# Editing a minibinder against a MarR family regulator

The target is a MarR family transcriptional regulator from Chitinophaga.

Target sequence: MDNYATASSLRLTISNLYKRLRKQVYSTEGLSLSELSTLSYLFQKEAMFPSELAELVKVKNQSMSQILNNLETGGLITRTQSPEDKRKMSVSITPKAKKMIDKTRHERDEWLAEAIDQTLSREEKKMLTAVLPLLNKIADYK

Starting binder sequence: MSKYEKVLKLSSELKPKIYYGDDSDSEAIQEAFAALFEAYNELEEENPEESKELEPILKGLIEDYYFN

Backbone model:
């Protein structure tokens, strides 16, 4: 198989595998897009004001209040009084939410590890592991 | 261009930034997400069924960029 045929096969194989991996996120499945977006910004930053979150997610302040109430009811965020302005409450992610996000990272690995175990022989697993550095070498091409 | 097509277009423009960008692109990626969220919210107001169809695509982009 020449390099052109190999390149085409590799592109299609990677695309198909990625589509299967993307389907394997379950822990956040019940969150709306706006709830997930809000949580993602709080995951990046330690604390944020509701108005900052509303601006980032592109919703009205009233909508952000409802989003934050839903997340708080689920135990995913907490509110604390701001040291800079005691009339303002900042929003932070909870340990429960951090665990949920960490679990979504592993759900893809869990599916992939099971698929490898169920479909590949011991020799095929060794071949797959040996290929990983080659793929990284290609990915680093300028 | 319909609001549905705009969300699809902004989604496809965001993908290369997420997967092929470097750390210096973080501000541009946040701006691209902001534009995408705004377009999605406009679609959701006009046609909730179409927005629901596209929601998994946007969630996947968030998870791939922020949670990976």
């Amino acid at each position: 198989m020449d390099n052109y045929a190999t390149a085409s096969s590799l592109r299609l194989t990677i695309s198909n595998l990625y589509k299967r991996l993307r389907k394997q996120v379950y822990s956040t499945e019940g969150l709306s897009l706006s709830e997930l977006s809000t949580l993602s910004y709080l995951f990046q930053k330690e604390a944020m004001f509701p108005s900052e979150l509303a601006e980032l997610v592109k919703v009205k302040n009233q909508s952000m209040s409802q989003i934050l109430n839903n997340l708080e009811t689920g135990g995913l965020i907490t509110r604390t009084q701001s040291p800079e302005d005691k009339r303002k409450m900042s929003v932070s992610i909870t340990p429960k939410a951090k665990k949920m996000i960490d679990k979504t990272r592993h759900e893809r690995d869990e599916w992939l590890a099971e698929a490898i175990d169920q479909t590949l022989s011991r020799e095929e697993k060794k071949m797959l592991t040996a290929v990983l550095p080659l793929l990284n070498k290609i990915a680093d091409y300028k | 261009m319909s609001k549905y097509e705009k969300v699809l277009k902004l989604s496809s423009e965001l993908k290369p930034k997420i997967y092929y960008g470097d750390d210096s692109d973080s501000e541009a990626i946040q701006e691209a997400f902001a534009a995408l969220f705004e377009a999605y919210n406009e679609l959701e107001e006009e046609n909730p069924e179409e927005s629901k169809e596209l929601e998994p695509i946007l969630k996947g982009l968030i998870e791939d960029y922020y949670f990976n």

All structures and outcomes here are computed, so each verdict rests on a prediction rather than a laboratory measurement.

## Round 1: L58→F

Problem: In the starting design, binder L58 on helix 3 rests against target L33. What happens when it becomes a larger, aromatic phenylalanine?

Solution: The edit is predicted to weaken binding, and the starting design remains the running best. F58 still meets target L33 but finds no new partner. The rigid ring may fit this spot less comfortably than an aliphatic side chain.

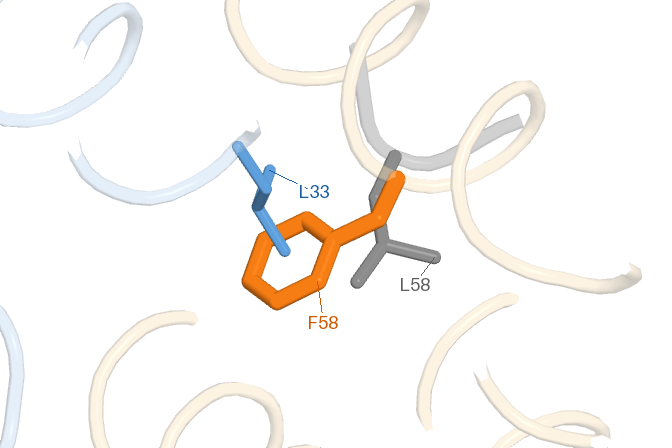
Binder L58→F beside target L33, with the old side chain in gray, the new one in orange and the target residue in blue. These views use one predicted model apiece and draw its polar contacts as dashes; the text counts only contacts that most of the models share.

## Round 2: Q30→M

Problem: Binder Q30, on helix 2, only grazes target Y41. Does exchanging its amide for the nonpolar chain of methionine matter?

Solution: Predicted binding is about the same, so the edit is not kept. M30 lies against target Y41 and L56, but these added contacts apparently contribute little.

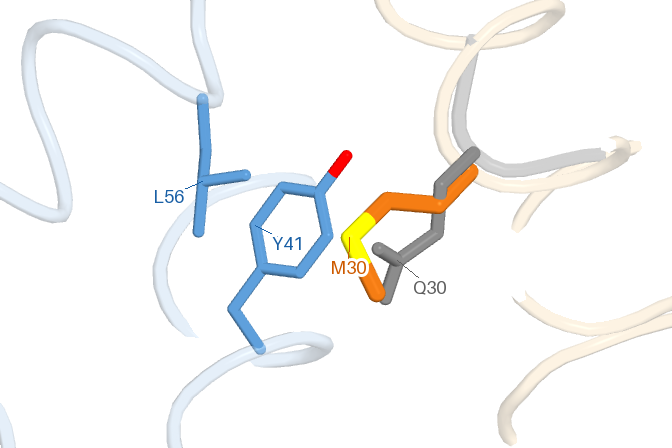
Binder Q30→M with target Y41 and L56.

## Round 3: A34→P

Problem: Binder A34, on helix 2, touches target K58. How does proline fare in its place?

Solution: Proline is predicted to strengthen binding, and A34→P enters the running best. P34 keeps the contact with target K58. Elsewhere, binder N41 gains a hydrogen bond to the backbone of target V57, while binder D64 loses one to target Y18. Proline restricts the backbone, which may settle helix 2 in a more favorable position against the target.

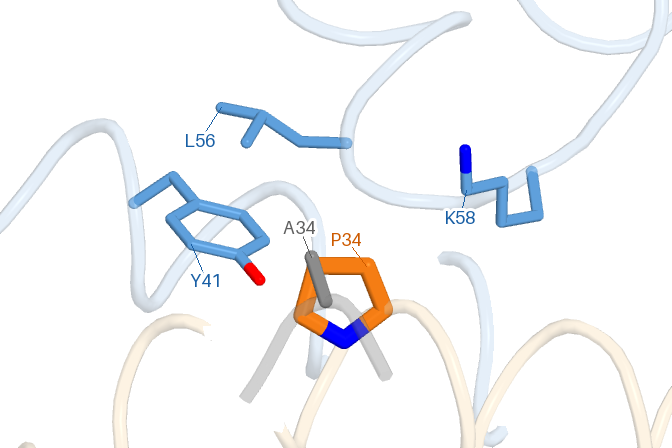
Binder A34→P with target Y41, L56 and K58.

## Round 4: N41→D

Problem: Binder N41, on helix 2, hydrogen-bonds to the backbone of target V57 and K58. What follows from using aspartate, similar in shape but negatively charged?

Solution: The edit is predicted to weaken binding greatly and is dropped. D41 loses both bonds and only brushes target K58. The likely reason is that an amide can donate hydrogen bonds to backbone carbonyls, whereas a carboxylate cannot.

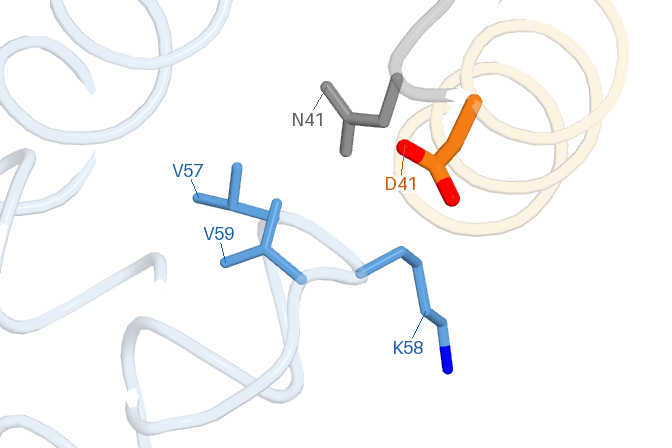
Binder N41→D with target V57, K58 and V59.

## Round 5: Y20→D + I62→G + F67→W

Problem: Binder Y20, on helix 1, has no lasting target contact. On helix 3, I62 meets target L33, L36 and S37, while F67 sits among target L36, S40, F43 and I101, its backbone hydrogen-bonded to target R105. What do aspartate, glycine and tryptophan do at these respective positions?

Solution: Together they are predicted to weaken binding sharply, and none is kept. W67 reaches further, adding target T28, L39, M100 and T104 and a hydrogen bond to S40, but G62 merely skims target S40. Glycine removes packing and tends to destabilize helices, making it a plausible cause, though this round cannot separate the edits.

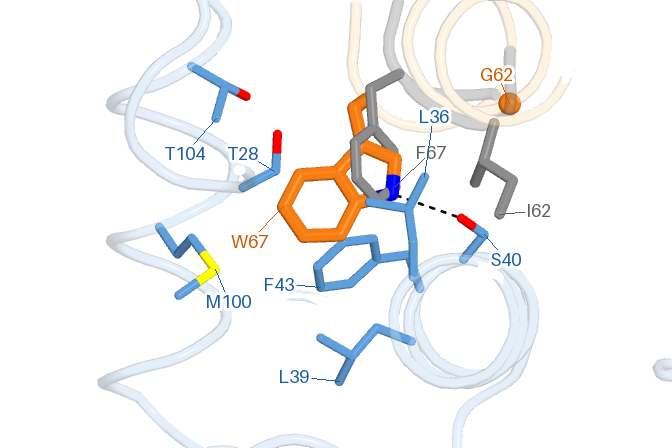
Binder F67→W + I62→G with target T28, L36, L39, S40, F43, M100 and T104.

## Round 6: Y20→R + K59→M + D64→L

Problem: Binder Y20 lacks a steady partner. On helix 3, K59 hydrogen-bonds to the backbone of target L31 and touches S32, L33 and L36, while D64 forms a salt bridge with target R108. How does the design respond to arginine, methionine and leucine, respectively?

Solution: This set is predicted to weaken binding greatly, so the running best stands. R20 stays out of steady contact, M59 retains only target L33 and L36, and L64 trades the salt bridge for contact with target Y18. Either lost polar interaction could be responsible.

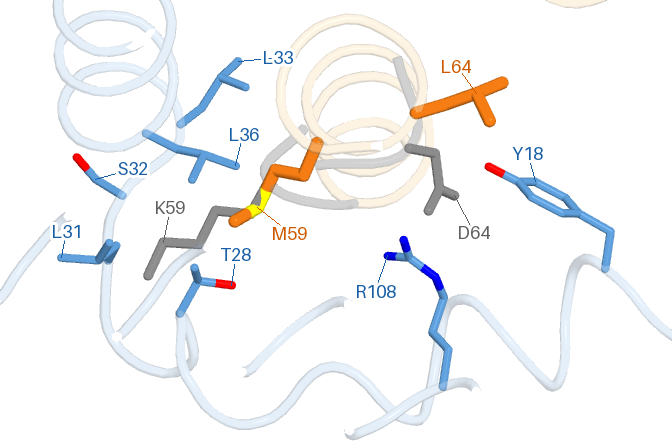
Binder K59→M + D64→L with target Y18, T28, L31, S32, L33, L36 and R108.

## Round 7: L58→I

Problem: Binder L58 leans on target L33. Does its isomer isoleucine, branched nearer the backbone, behave differently?

Solution: Binding is predicted to stay essentially level, and leucine is retained. I58 also meets target L33. Compared with round 1, this suggests that a modest aliphatic side chain suits the position, wherever it branches.

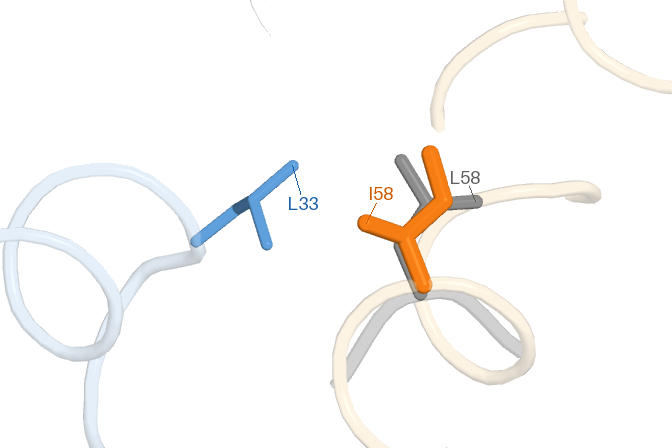
Binder L58→I beside target L33.

## Round 8: Y40→S + F67→L + N68→G

Problem: Binder Y40, on helix 2, contacts target L33, and F67 occupies the patch around target F43. N68, in the binder's terminal loop, lightly touches target R105 and R108. What if they shrink to serine, leucine and glycine?

Solution: Little changes in predicted binding, and the edits are set aside. Binder S40 and G68 only graze target L33 and R105, respectively. L67 loses target L36 but keeps S40, F43, I101 and the backbone bond to R105. Leucine may preserve enough nonpolar packing, although new contacts from binder P34 to target L56 and binder Y66 to target Y41 could be offsetting losses.

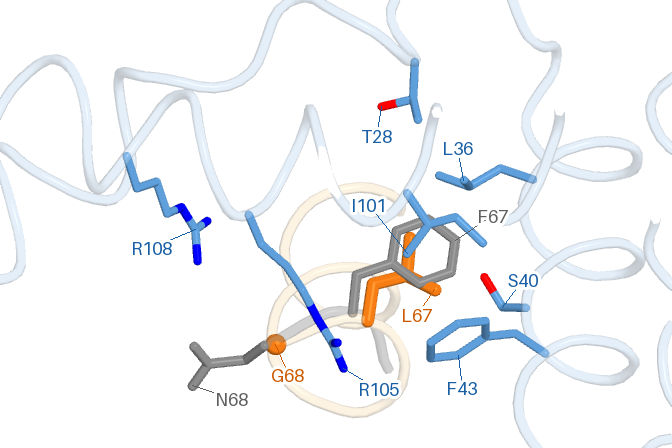
Binder F67→L + N68→G with target T28, L36, S40, F43, I101, R105 and R108.

## Round 9: F37→T + Y40→F + E55→Y

Problem: Binder F37, on helix 2, lies against target S37, Y41 and V57. Binder Y40 touches target L33, as does E55 on helix 3, which also hydrogen-bonds to that residue's backbone. What comes of threonine, phenylalanine and tyrosine here?

Solution: The combination is predicted to weaken binding and is discarded. T37 keeps only target V57. F40 and Y55 both touch target L33, and Y55 bonds to the backbone of target L31, while binder K59 shifts its bond to target T28. Losing the ring at binder position 37 is a possible cause, but so is this rearrangement.

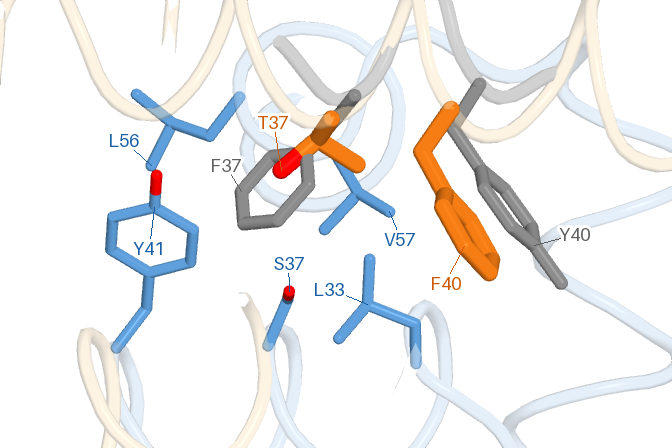
Binder F37→T + Y40→F with target L33, S37, Y41, L56 and V57.

## Round 10: F33→I + E38→Y + L58→F

Problem: On helix 2, binder F33 brushes target Y41 and E38 rests against target K58. Binder L58 meets target L33. What is the effect of isoleucine, tyrosine and phenylalanine, respectively?

Solution: They are predicted to weaken binding severely, leaving the running best as it is. The binder cannot be placed reliably on the target, so contacts offer no explanation. L58→F is unfavorable alone, but the share of the other edits is unknown.

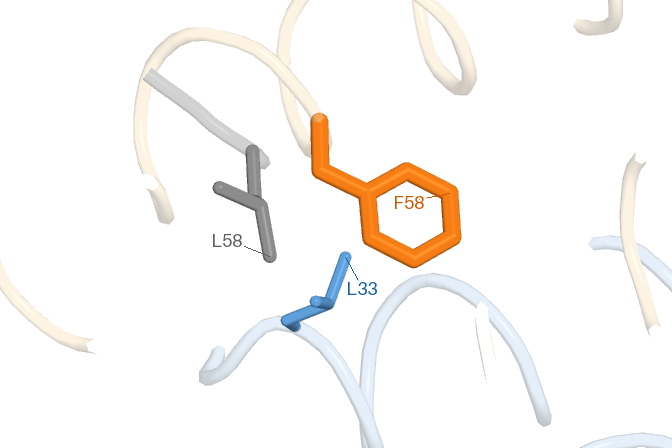
Binder L58→F with target L33.

## Round 11: E55→K

Problem: Binder E55 touches target L33 and hydrogen-bonds to its backbone. What does reversing the charge with lysine do?

Solution: The reversal leaves predicted binding about the same and is not adopted. K55 touches target S32 and bonds to the backbone of target L31, while binder K59 moves its bond to the backbone of target V25. Binder Y19 also gains a hydrogen bond to target Y18. This region seems to accept alternative bonding arrangements.

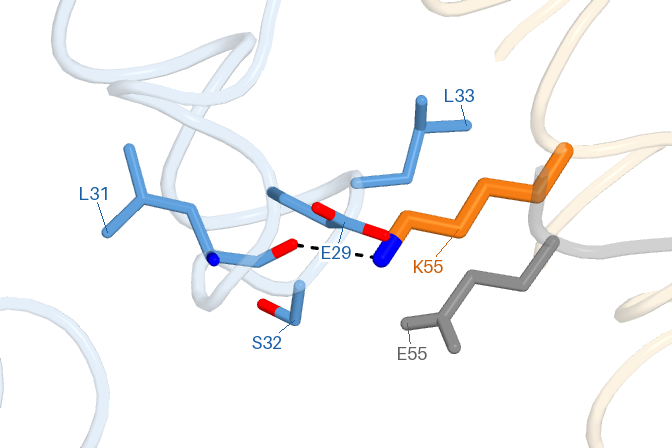
Binder E55→K with target E29, L31, S32 and L33.

## Round 12: N41→R + L58→F + F67→Y

Problem: Binder N41 bonds to the backbone of target V57 and K58, binder L58 touches target L33, and binder F67 sits by target F43. How do the larger arginine, phenylalanine and tyrosine fare?

Solution: These edits are predicted to weaken binding, so none carries forward. R41 keeps both backbone bonds and adds a hydrogen bond to target S34. Y67 bonds to the backbone of target L36 but loses target F43 and R105. Because L58→F is unfavorable by itself, neither companion edit can be judged from this result.

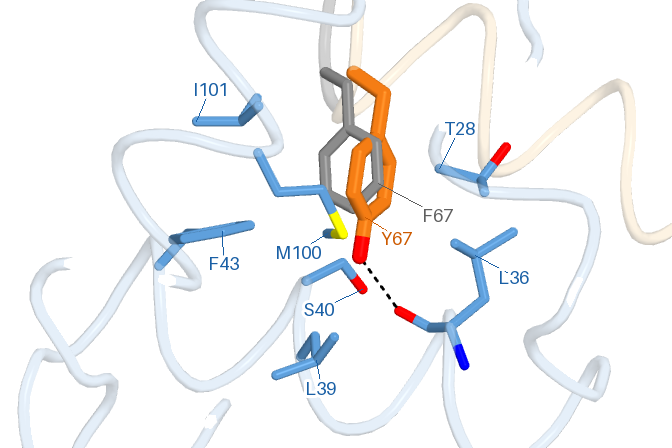
Binder F67→Y with target T28, L36, L39, S40, F43, M100 and I101.

## Round 13: K59→L

Problem: Binder K59 runs along target S32, L33 and L36 and hydrogen-bonds to the backbone of target L31. What happens with leucine there?

Solution: Leucine is predicted to weaken binding greatly, and lysine stays. L59 holds on to target L33 and L36 but loses S32 and the hydrogen bond, just as methionine does in round 6. Lysine's charged, hydrogen-donating tip probably matters, although round 11 suggests that its exact partner can vary.

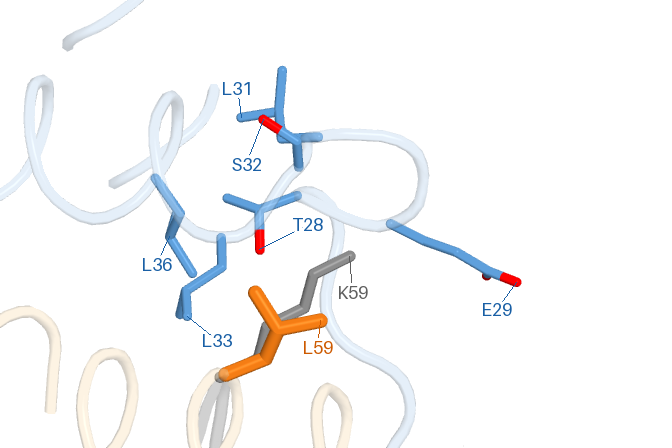
Binder K59→L with target T28, E29, L31, S32, L33 and L36.

## Round 14: E63→K

Problem: Binder E63, on helix 3, contacts target V25 and L36 and hydrogen-bonds to target T28. Does the opposite charge of lysine make a difference?

Solution: No appreciable change in binding is predicted, so the running best holds. K63 makes the same contacts, including a bond to target T28. Threonine's hydroxyl can both donate and accept hydrogen bonds, which may explain why either charge fits.

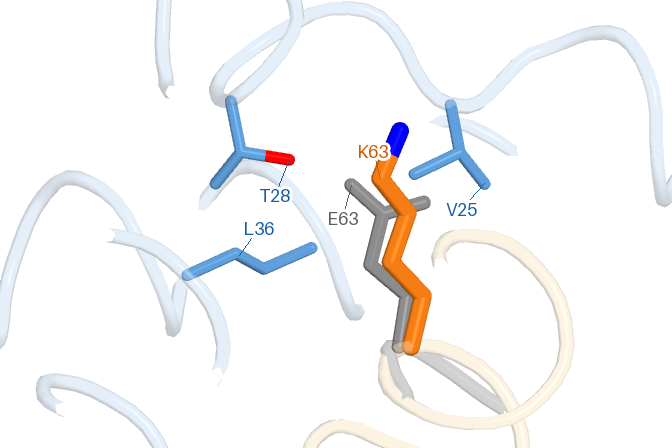
Binder E63→K with target V25, T28 and L36.

## Round 15: F67→K

Problem: Binder F67 nestles among target L36, S40, F43 and I101, with its backbone bonded to target R105. How does lysine compare?

Solution: This edit is predicted to weaken binding by a wide margin and is rejected. Of those partners, K67 retains only target I101. The largely nonpolar patch probably accommodates a charged group poorly, consistent with the tolerance of leucine in round 8.

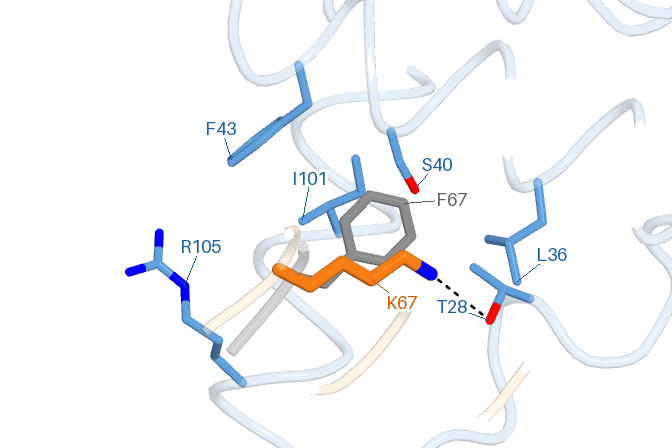
Binder F67→K with target T28, L36, S40, F43, I101 and R105.

## Round 16: E55→A

Problem: Binder E55 lies against target L33 and bonds to its backbone. What results from trimming it to alanine?

Solution: Predicted binding is roughly unchanged, and the edit is not carried forward. A55 has no persistent target contact. Together with round 11, this suggests that the glutamate's hydrogen bond adds little, perhaps because water can replace it.

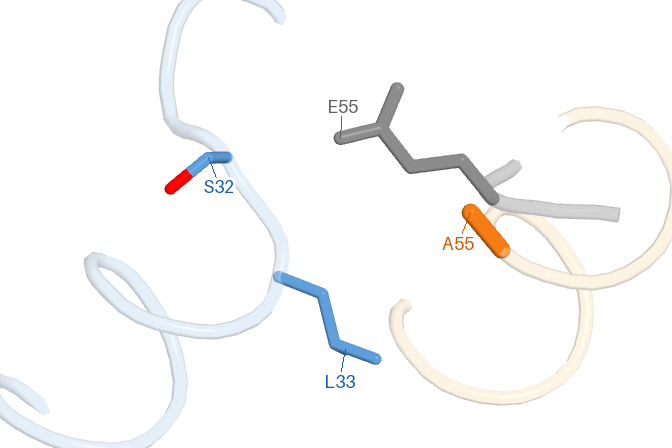
Binder E55→A with target S32 and L33.

## Round 17: F37→Y + L58→I + E63→I

Problem: Binder F37 meets target S37, Y41 and V57, and binder L58 meets target L33. Binder E63 touches target V25 and L36 and bonds to target T28. What do a tyrosine and two isoleucines do?

Solution: The set is predicted to strengthen binding and joins A34→P in the running best. Y37 and I58 keep their predecessors' partners, while I63 switches to target T104. Binder P34 gains target L56, and binder K59 loses target S32. Since L58→I is neutral alone, the gain may come from the added hydroxyl at 37, the nonpolar contact at 63 or the combination; no round isolates these.

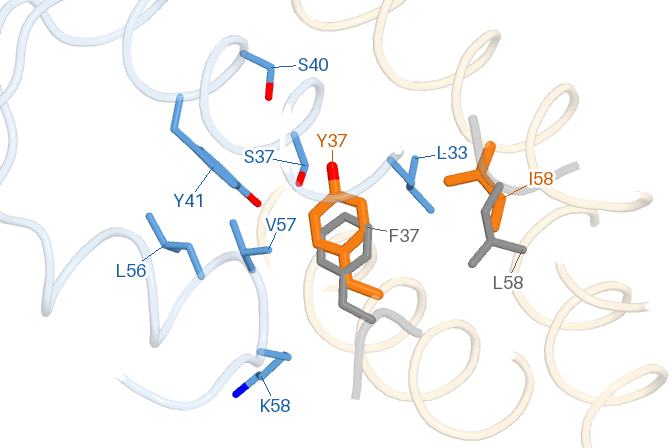
Binder F37→Y + L58→I with target L33, S37, S40, Y41, L56, V57 and K58.

## The overall best: A34→P + F37→Y + L58→I + E63→I

This design is predicted to bind far more strongly than the start, and its interface is modelled with confidence.

Final binder sequence: MSKYEKVLKLSSELKPKIYYGDDSDSEAIQEAFPALYEAYNELEEENPEESKELEPIIKGLIIDYYFN

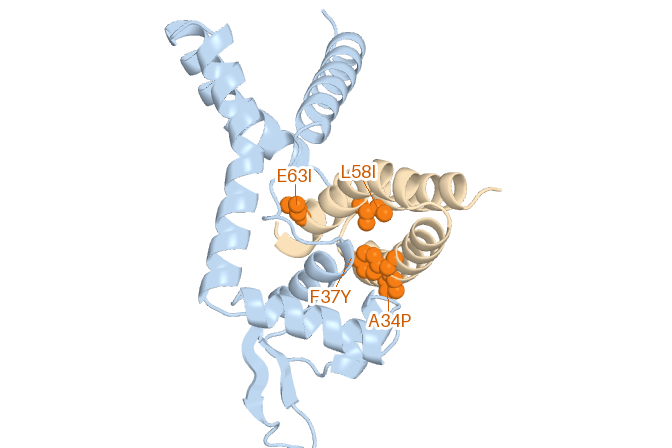
The whole final complex, with the target in pale blue, the binder in pale orange and the side chains that differ from the start as orange spheres.

## What this target wants from a binder

The predictions favor an interface carried by binder helices 2 and 3, combining nonpolar packing with hydrogen bonds to the target's backbone. Single edits give the clearest evidence. They favor a hydrogen-bond donor such as asparagine at binder position 41, facing target V57 and K58, and lysine at 59, near the loop containing target L31. They also favor a hydrophobic side chain such as phenylalanine at 67, against target F43 and I101, and proline over alanine at 34.

Combined edits suggest, less firmly, an aromatic ring at binder position 37 beside target Y41, a hydrophobic side chain at 62 against target L36, and aspartate at 64 opposite target R108. Binder position 55 tolerates both lysine and alanine, while 63 accepts either charge and holds isoleucine in the best design.

The predictions disfavor aspartate at binder position 41, leucine at 59, lysine at 67, and phenylalanine at 58, where leucine or isoleucine is the better modelled match for target L33.